Reading the interface of a minibinder against NIS_0256

A phenylalanine on a helix of NIS_0256, a nucleoid-associated protein from Campylobacterota, is the landmark of this site: five side chains from an 85-residue starting minibinder gather around it. All structures and binding effects here are computed predictions, with nothing measured at the bench.

Target: MFDKMNLGDLGKVFEEIQERAKKLQEEQESKSFIAKSGGGLIKVTANGKGEIIDIEIDDSLLEDKDSLQILLISAINDVLKMVEEDKQRSALSMMTPDIFGQK

Starting binder: SDEDAAVLKEMYRIAKGISRSYMVDPESLSVEELEEQIAEGREARRILERIARRPKFRDSAEAVIYLVDAHISITEKELRKRRAA

Computed backbone of the complex, before any changes:
């Protein structure tokens, strides 16, 4: 495998990494993740960048601040976990041995 | 140019190092080793941010930053798990 690479080979490695990263970034921008809590009384949506882009709250919770807070925290934490897991899976898809040589 | 070659070699060193780190199970590492990996990742990120200021290398550097950030996240998750136990 390549322990040393000439400049032409290095350029090709980074062209491949760049292309894979561009593809993954485009996929992240188009992805959305949804988590619900309270049987659906709270619905939180995030994009692949981890930005919360929507929160839906059932009106029945507007009278119950403690329940609203608990369920909102639960849904937000769940959706952030989904985004983090997707980020890890995406990074692994870029890490093929043939780009960096074998371990 | 000689400067461009040095930038490519530095990015390659970082990318190869992070690829090797992904092959290590974070559960097999000590707290100190986890902290060292996070520190190394953050230093690599600073170097790559400097490289990314050059338009010629910006897209490549940002791709490697993506890998570094994801590895830091994995490593921080394991460290938090240890400290909660």
């Amino acid at each position: 495998m390549f322990d040393k690479m000439n400049l032409g080979d290095l350029g090709k490695v980074f062209e491949e990494i760049q292309e894979r990263a561009k593809k993954l970034q485009e996929e992240q921008e188009s992805k959305s993740f949804i988590a619900k809590s309270g049987g659906g009384l709270i619905k939180v949506t995030a994009n692949g960048k981890g930005e919360i882009i929507d929160i839906e709250i059932d009106d029945s919770l507007l009278e119950d601040k403690d329940s609203l807070q608990i369920l909102l925290i639960s849904a937000i934490n769940d959706v952030l976990k989904m985004v983090e897991e997707d980020k890890q899976r995406s990074a692994l898809s870029m890490m093929t041995p043939d780009i960096f040589g074998q371990k | 140019s000689d400067e461009d070659a040095a930038v490519l070699k530095e990015m390659y060193r970082i990318a190869k190092g992070i690829s090797r780190s992904y092959m290590v199970d974070p559960e097999s590492l000590s707290v100190e080793e986890l902290e060292e990996q996070i520190a190394e990742g953050r230093e690599a990120r600073r170097i790559l941010e400097r490289i990314a200021r050059r338009p010629k290398f910006r897209d490549s550097a940002e791709a490697v930053i993506y890998l570094v950030d994801a590895h830091i996240s994995i490593t921080e998750k394991e460290l938090r798990k240890r400290r909660a136990a």

That residue is target Phe14, met by Leu8, Met11 and Tyr12 from binder helix 1 and Ser60 and Val64 from helix 3. All mutations are in the binder, and each mutant is built on the running best, initially the starting design.

1. If I had to sum up the prediction for Leu67→Phe in a word, it'd be better. On helix 3, leucine touches only target Met94 and Met95. The ring keeps both and adds target Ile17, Arg20, Ala21 and Leu24, so it probably helps by bridging two helical stretches. Binder Tyr66 also shifts from target Ala91 and Met94 to Ala21 and Leu24. Phe67 is carried forward.

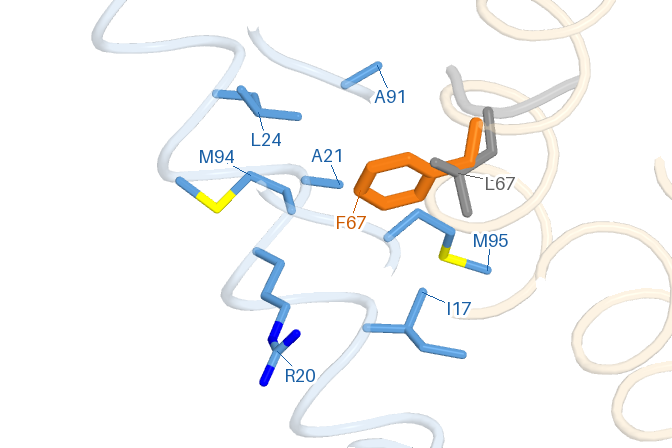
Leu67→Phe, with the old side chain gray, the new one orange, and target residues including Ile17, Met94 and Met95 blue. In every panel, a dashed line is a polar contact in that particular model; the text goes by what most predictions agree on, which may be fewer bonds.

2. By the model's reckoning, Leu8→Tyr/Lys9→Tyr/Met23→Ile/Phe67→Glu binds far more weakly than the running best. It cannot be placed reliably, so its new contacts are unknown. Putting a carboxylate in Phe67's largely nonpolar surroundings is my main suspect, though three helix 1 mutations come with it.

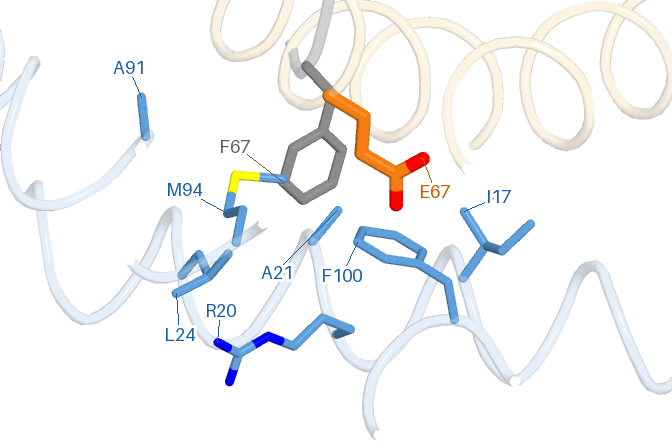
Phe67→Glu with target Ile17, Arg20, Leu24 and Met94.

3. My guess from the modelling is that Tyr66→Phe leaves binding about unchanged. This helix 3 ring still rests against target Ala21 and Leu24, trading a hydrogen bond to target Gln28 for contact with Gln25. The hydroxyl looks dispensable, but the running best keeps tyrosine.

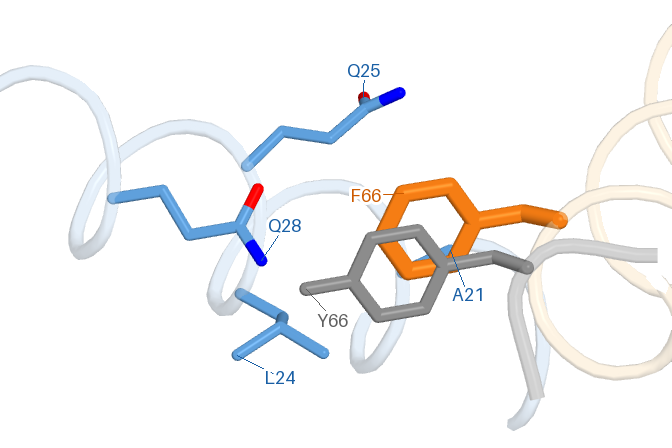
Tyr66→Phe beside target Ala21, Leu24, Gln25 and Gln28.

4. With Ala15→Ile, the binder is predicted to hold the target less firmly. This helix 1 position keeps target Phe100 and gains Ile17, while binder Tyr66 loses target Ala21. Perhaps the branched side chain props the surfaces apart, so an extra contact need not mean a better fit.

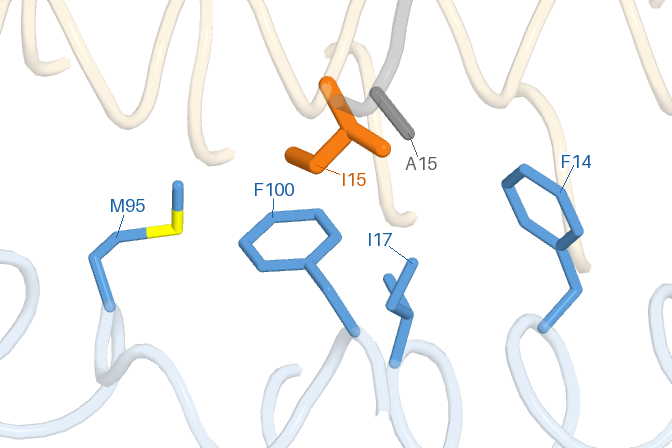
Ala15→Ile among target Phe14, Ile17, Met95 and Phe100.

5. For Val7→Glu/Lys9→Phe/Tyr12→Phe/Ser19→Leu, the computed verdict is a badly impaired binder. These helix 1 mutations leave no trustworthy binding arrangement. Beforehand, Tyr12 lies among target Phe2, Met5, Leu10, Val13, Phe14 and Phe100, with binder Lys9 and Ser19 at the edges of that cluster. Disturbing it may be the problem, but I can't single out a mutation.

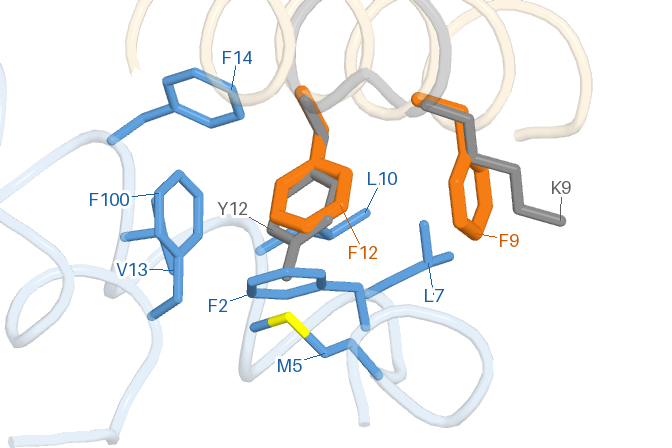
Tyr12→Phe and Lys9→Phe with target Phe2, Met5, Leu10 and Phe14.

6. In a word, the prediction for Ser19→Trp/Met23→Ala/Phe67→Leu/Lys77→Gln is neutral. Leu67 retreats to target Met94 and Met95, Ala23 gives up target Pro97, and Gln77 loses the salt bridge to target Glu85. However, where Ser19 meets only target Phe100, tryptophan adds Ile17, Met95, Asp98 and Ile99, plus a hydrogen bond to the Met95 backbone. The indole may offset the losses, but nothing is kept.

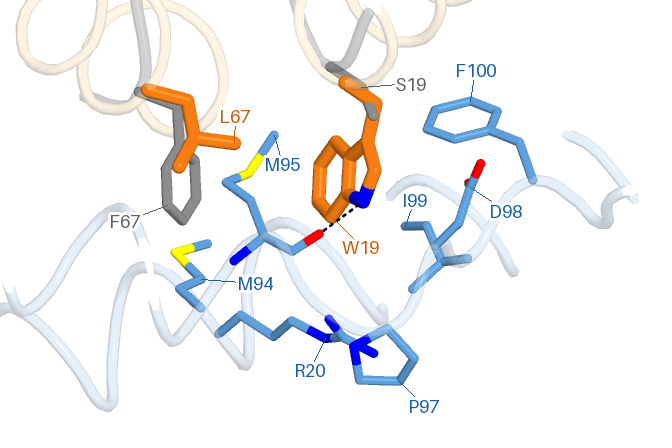
Ser19→Trp and Phe67→Leu with target Met94, Met95, Asp98 and Phe100.

7. The model rates Leu8→Ile/Met11→Ala/Arg13→Asp a much weaker binder than the running best, with no dependable placement. On helix 1, Leu8 and Met11 both cover target Phe14, whereas Arg13 only grazes target Phe2. Reshaping one covering side chain and truncating the other plausibly exposes Phe14, although the charge reversal could contribute.

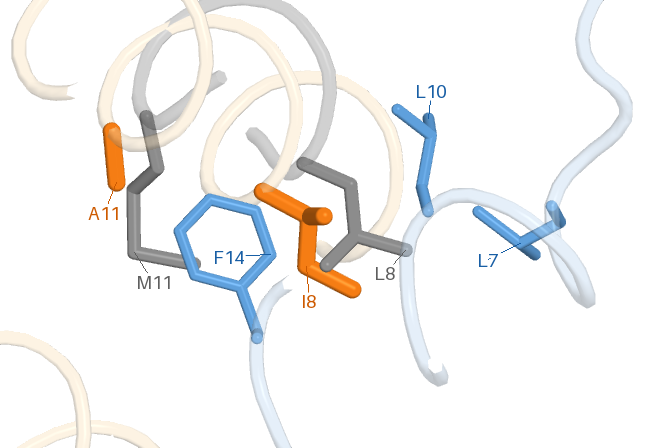
Leu8→Ile and Met11→Ala beside target Leu7, Leu10 and Phe14.

8. Going by the prediction, Lys9→Val/Ser19→Tyr/Phe67→Asp/Ser73→Lys weakens binding severely. The complex is too uncertain to read new contacts from. Aspartate is short, charged and ill suited to Phe67's space, and lysine replaces a serine that hydrogen-bonds to target Glu84. Either could be costly.

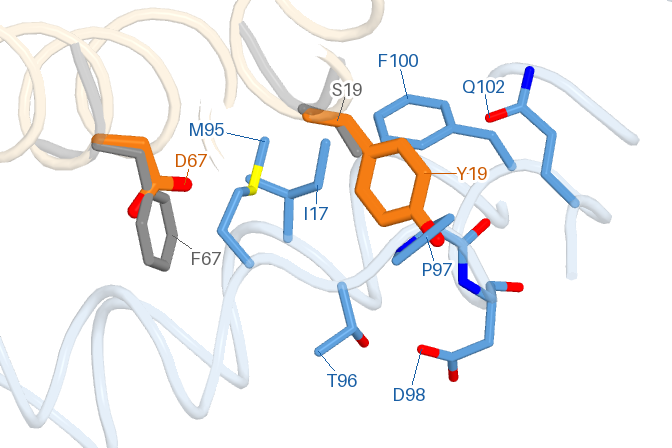
Phe67→Asp and Ser19→Tyr, overlaid on the earlier design's pose, with target Ile17, Met95 and Phe100.

9. With Tyr22→Phe/Tyr66→Phe/His71→Gly/Lys77→Thr, the modelled binder holds the target more firmly. On helix 1, Phe22 retains target Ala91, Leu92 and Met95. On helix 3, Phe66 again trades target Gln28 for Gln25, and Thr77 swaps the salt bridge with target Glu85 for a hydrogen bond to Gln88. Position 71 has no lasting contact either way, while binder Leu8 gains target Leu10. Tyr66→Phe is neutral alone, so the benefit presumably involves the others. All four are carried forward.

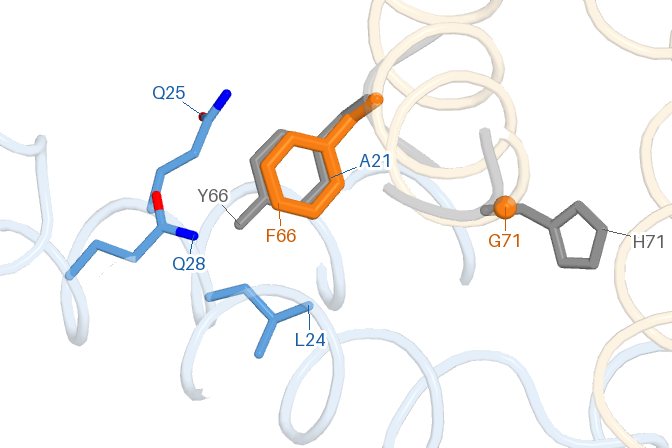
Tyr66→Phe and His71→Gly with target Ala21, Leu24, Gln25 and Gln28.

10. On Ala15→Gly/Met23→Val/Asp59→Ile/Phe66→Ser, the model's verdict is greatly impaired binding, without a credible docked structure. Serine is too small to replace the ring lying on target Ala21, Leu24 and Gln25. Glycine removes the methyl against target Phe100 and may loosen helix 1. Both are plausible causes, and neither is isolated.

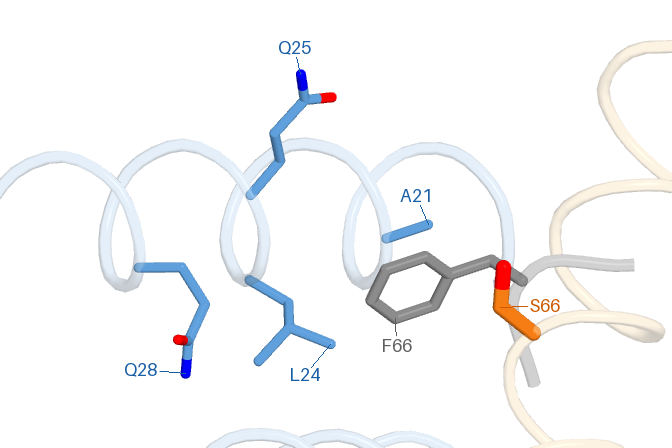
Phe66→Ser facing target Ala21, Leu24, Gln25 and Gln28.

11. I'd sum up the computed result for Ala5→Gly/Val7→Ala/Phe22→Tyr/Phe67→Leu as far worse. Leu67 keeps target Ala91, Met94 and Met95 but loses Ile17, Arg20, Ala21 and Leu24. Binder Phe66 slips off target Ala21 and Gln25, and Tyr22 loses target Ala91. The broken bridge probably matters. Positions 5 and 7 show no contact change, though glycine could destabilize helix 1.

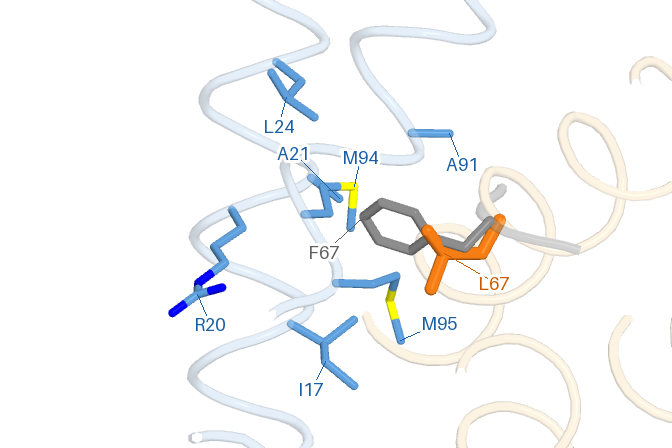
Phe67→Leu among target Ile17, Ala21, Ala91 and Met95.

12. By the model's reckoning, Ala5→Leu/Met23→Ala/Ala70→Ile is a stronger binder than the running best. Two alanines that hardly reach the target grow into it: Leu5 on helix 1 meets target Leu7, and Ile70 on helix 3 fits against target Lys87, Gln88 and Ala91. Even lysine and glutamine offer nonpolar stems for packing. These gains apparently outweigh position 23 losing target Pro97 and Phe67 losing target Leu24. All three mutations are kept.

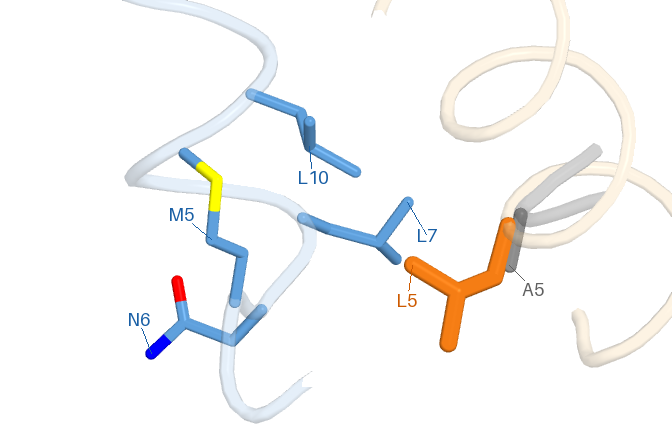
Ala5→Leu near target Met5, Asn6, Leu7 and Leu10.

13. My reading of the prediction is that Phe22→Tyr/Phe66→Tyr/Phe67→Leu weakens binding. Tyr22 keeps the same partners, Tyr66 loses target Ala21, and position 67 shrinks from spanning both helical stretches to touching only target Met95. Given the first mutant, leucine is the likeliest cause.

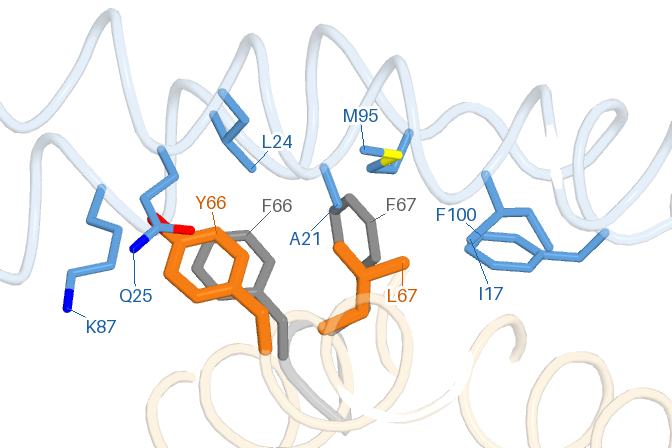
Phe67→Leu and Phe66→Tyr with target Ile17, Ala21, Leu24 and Met95.

14. With Leu8→Gln/Val64→Tyr/Phe67→Val/Ile70→Asp, the binder is expected to hold on far less firmly, and its position becomes uncertain. Around target Phe14, Leu8 turns polar and Val64 grows bulky. Meanwhile the bridging ring disappears, and a charge replaces the isoleucine against target Ala91. Any of these could spoil the nonpolar fit.

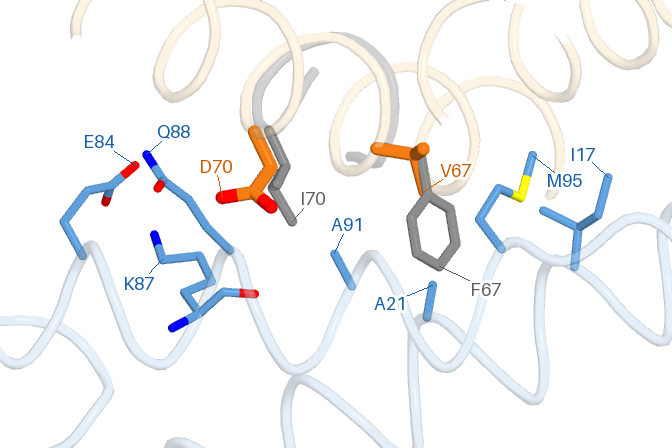
Phe67→Val and Ile70→Asp, superimposed on the earlier design's pose, with target Ile17, Lys87, Gln88 and Ala91.

15. For Leu5→Ala/Phe22→Tyr/Val24→Arg/Asp25→Asn, the predicted verdict is an equivalent binder, so the running best stands. Ala5 only brushes target Leu7, Tyr22 keeps its partners, and loop positions 24 and 25 make no stable target contact before or after. That Leu5 can go hints that Ile70 matters more in mutant 12, without proving it.

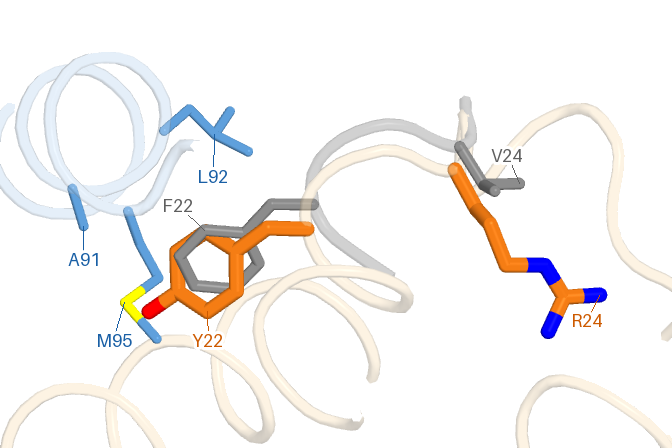
Phe22→Tyr and Val24→Arg with target Ala91, Leu92 and Met95.

16. My one word for the modelled effect of Tyr12→Ile/Asp59→Asn/Ser60→Gln is worse. Ile12 gains target Phe2 but loses Met5 and Leu10. Gln60 still meets target Phe14 but lacks serine's hydrogen bond to Gln18, which binder position 59 only skims either way. Lost aromatic coverage, the missing bond or both could explain it.

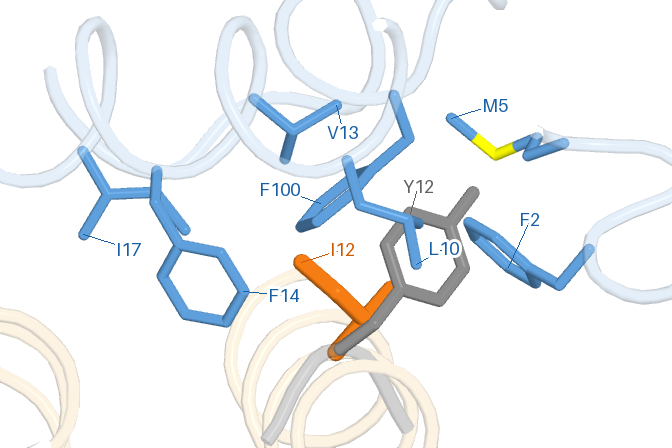
Tyr12→Ile among target Phe2, Met5, Leu10, Val13 and Phe14.

17. As the model sees it, Leu8→Trp/Met11→Tyr/Lys16→Tyr/Ser73→Met binds much more weakly than the running best. Trp8 adds target Leu7, Tyr11 adds target Ile17, and Tyr16 hydrogen-bonds to target Gln102. Yet binder Val64 leaves target Phe14 for Ile17, Met73 forfeits hydrogen bonds to target Glu84 and Gln88, and binder Thr77 loses its bond to Gln88 too. I suspect crowding at one end and lost polar anchoring at the other.

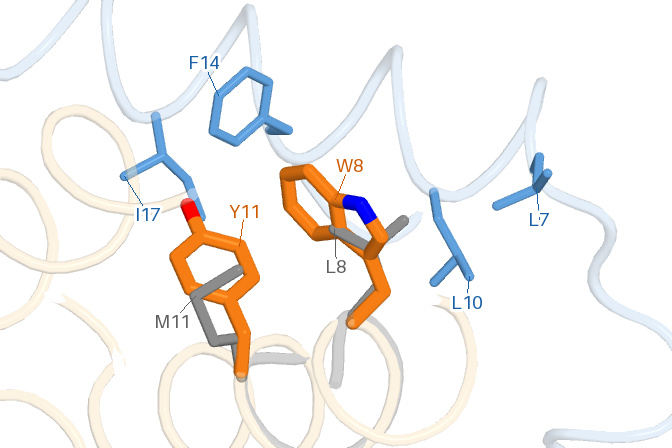
Leu8→Trp and Met11→Tyr beside target Leu7, Leu10, Phe14 and Ile17.

The overall best is mutant 12, predicted to bind far better than the start, with a confidently modelled interface. It carries Ala5→Leu/Tyr22→Phe/Met23→Ala/Tyr66→Phe/Leu67→Phe/Ala70→Ile/His71→Gly/Lys77→Thr.

Final binder: SDEDLAVLKEMYRIAKGISRSFAVDPESLSVEELEEQIAEGREARRILERIARRPKFRDSAEAVIFFVDIGISITETELRKRRAA

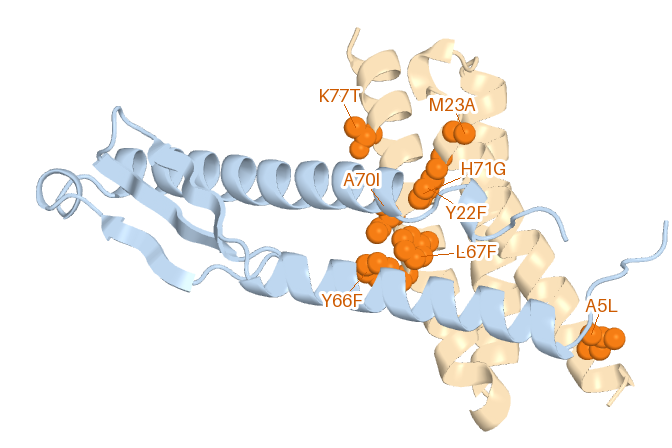
The final complex, with the target pale blue, the binder pale orange, and side chains that differ from the start as orange spheres.

So what does this target want? The predictions most clearly favor phenylalanine at binder position 67, linking target Ile17 and Ala21 to Met94 and Met95. It is the only gain traced to a single mutation. Around target Phe14, they favor keeping binder Leu8, Met11, Tyr12 and Val64, with a small alanine at 15. Either phenylalanine or tyrosine appears acceptable at 22 and 66, and isoleucine probably helps at 70. Small hydroxyl side chains suit the polar edges: Ser60 for target Gln18, Ser73 for target Glu84 and Gln88, and Thr77 for that same glutamine.

The predictions disfavor isoleucine at 15 and, unless other changes compensate, leucine at 67. On the less direct evidence of combined mutations, they also argue against acids at 67 or 70, losing the ring at 12 or 66, and either stripping or overfilling the shell around target Phe14.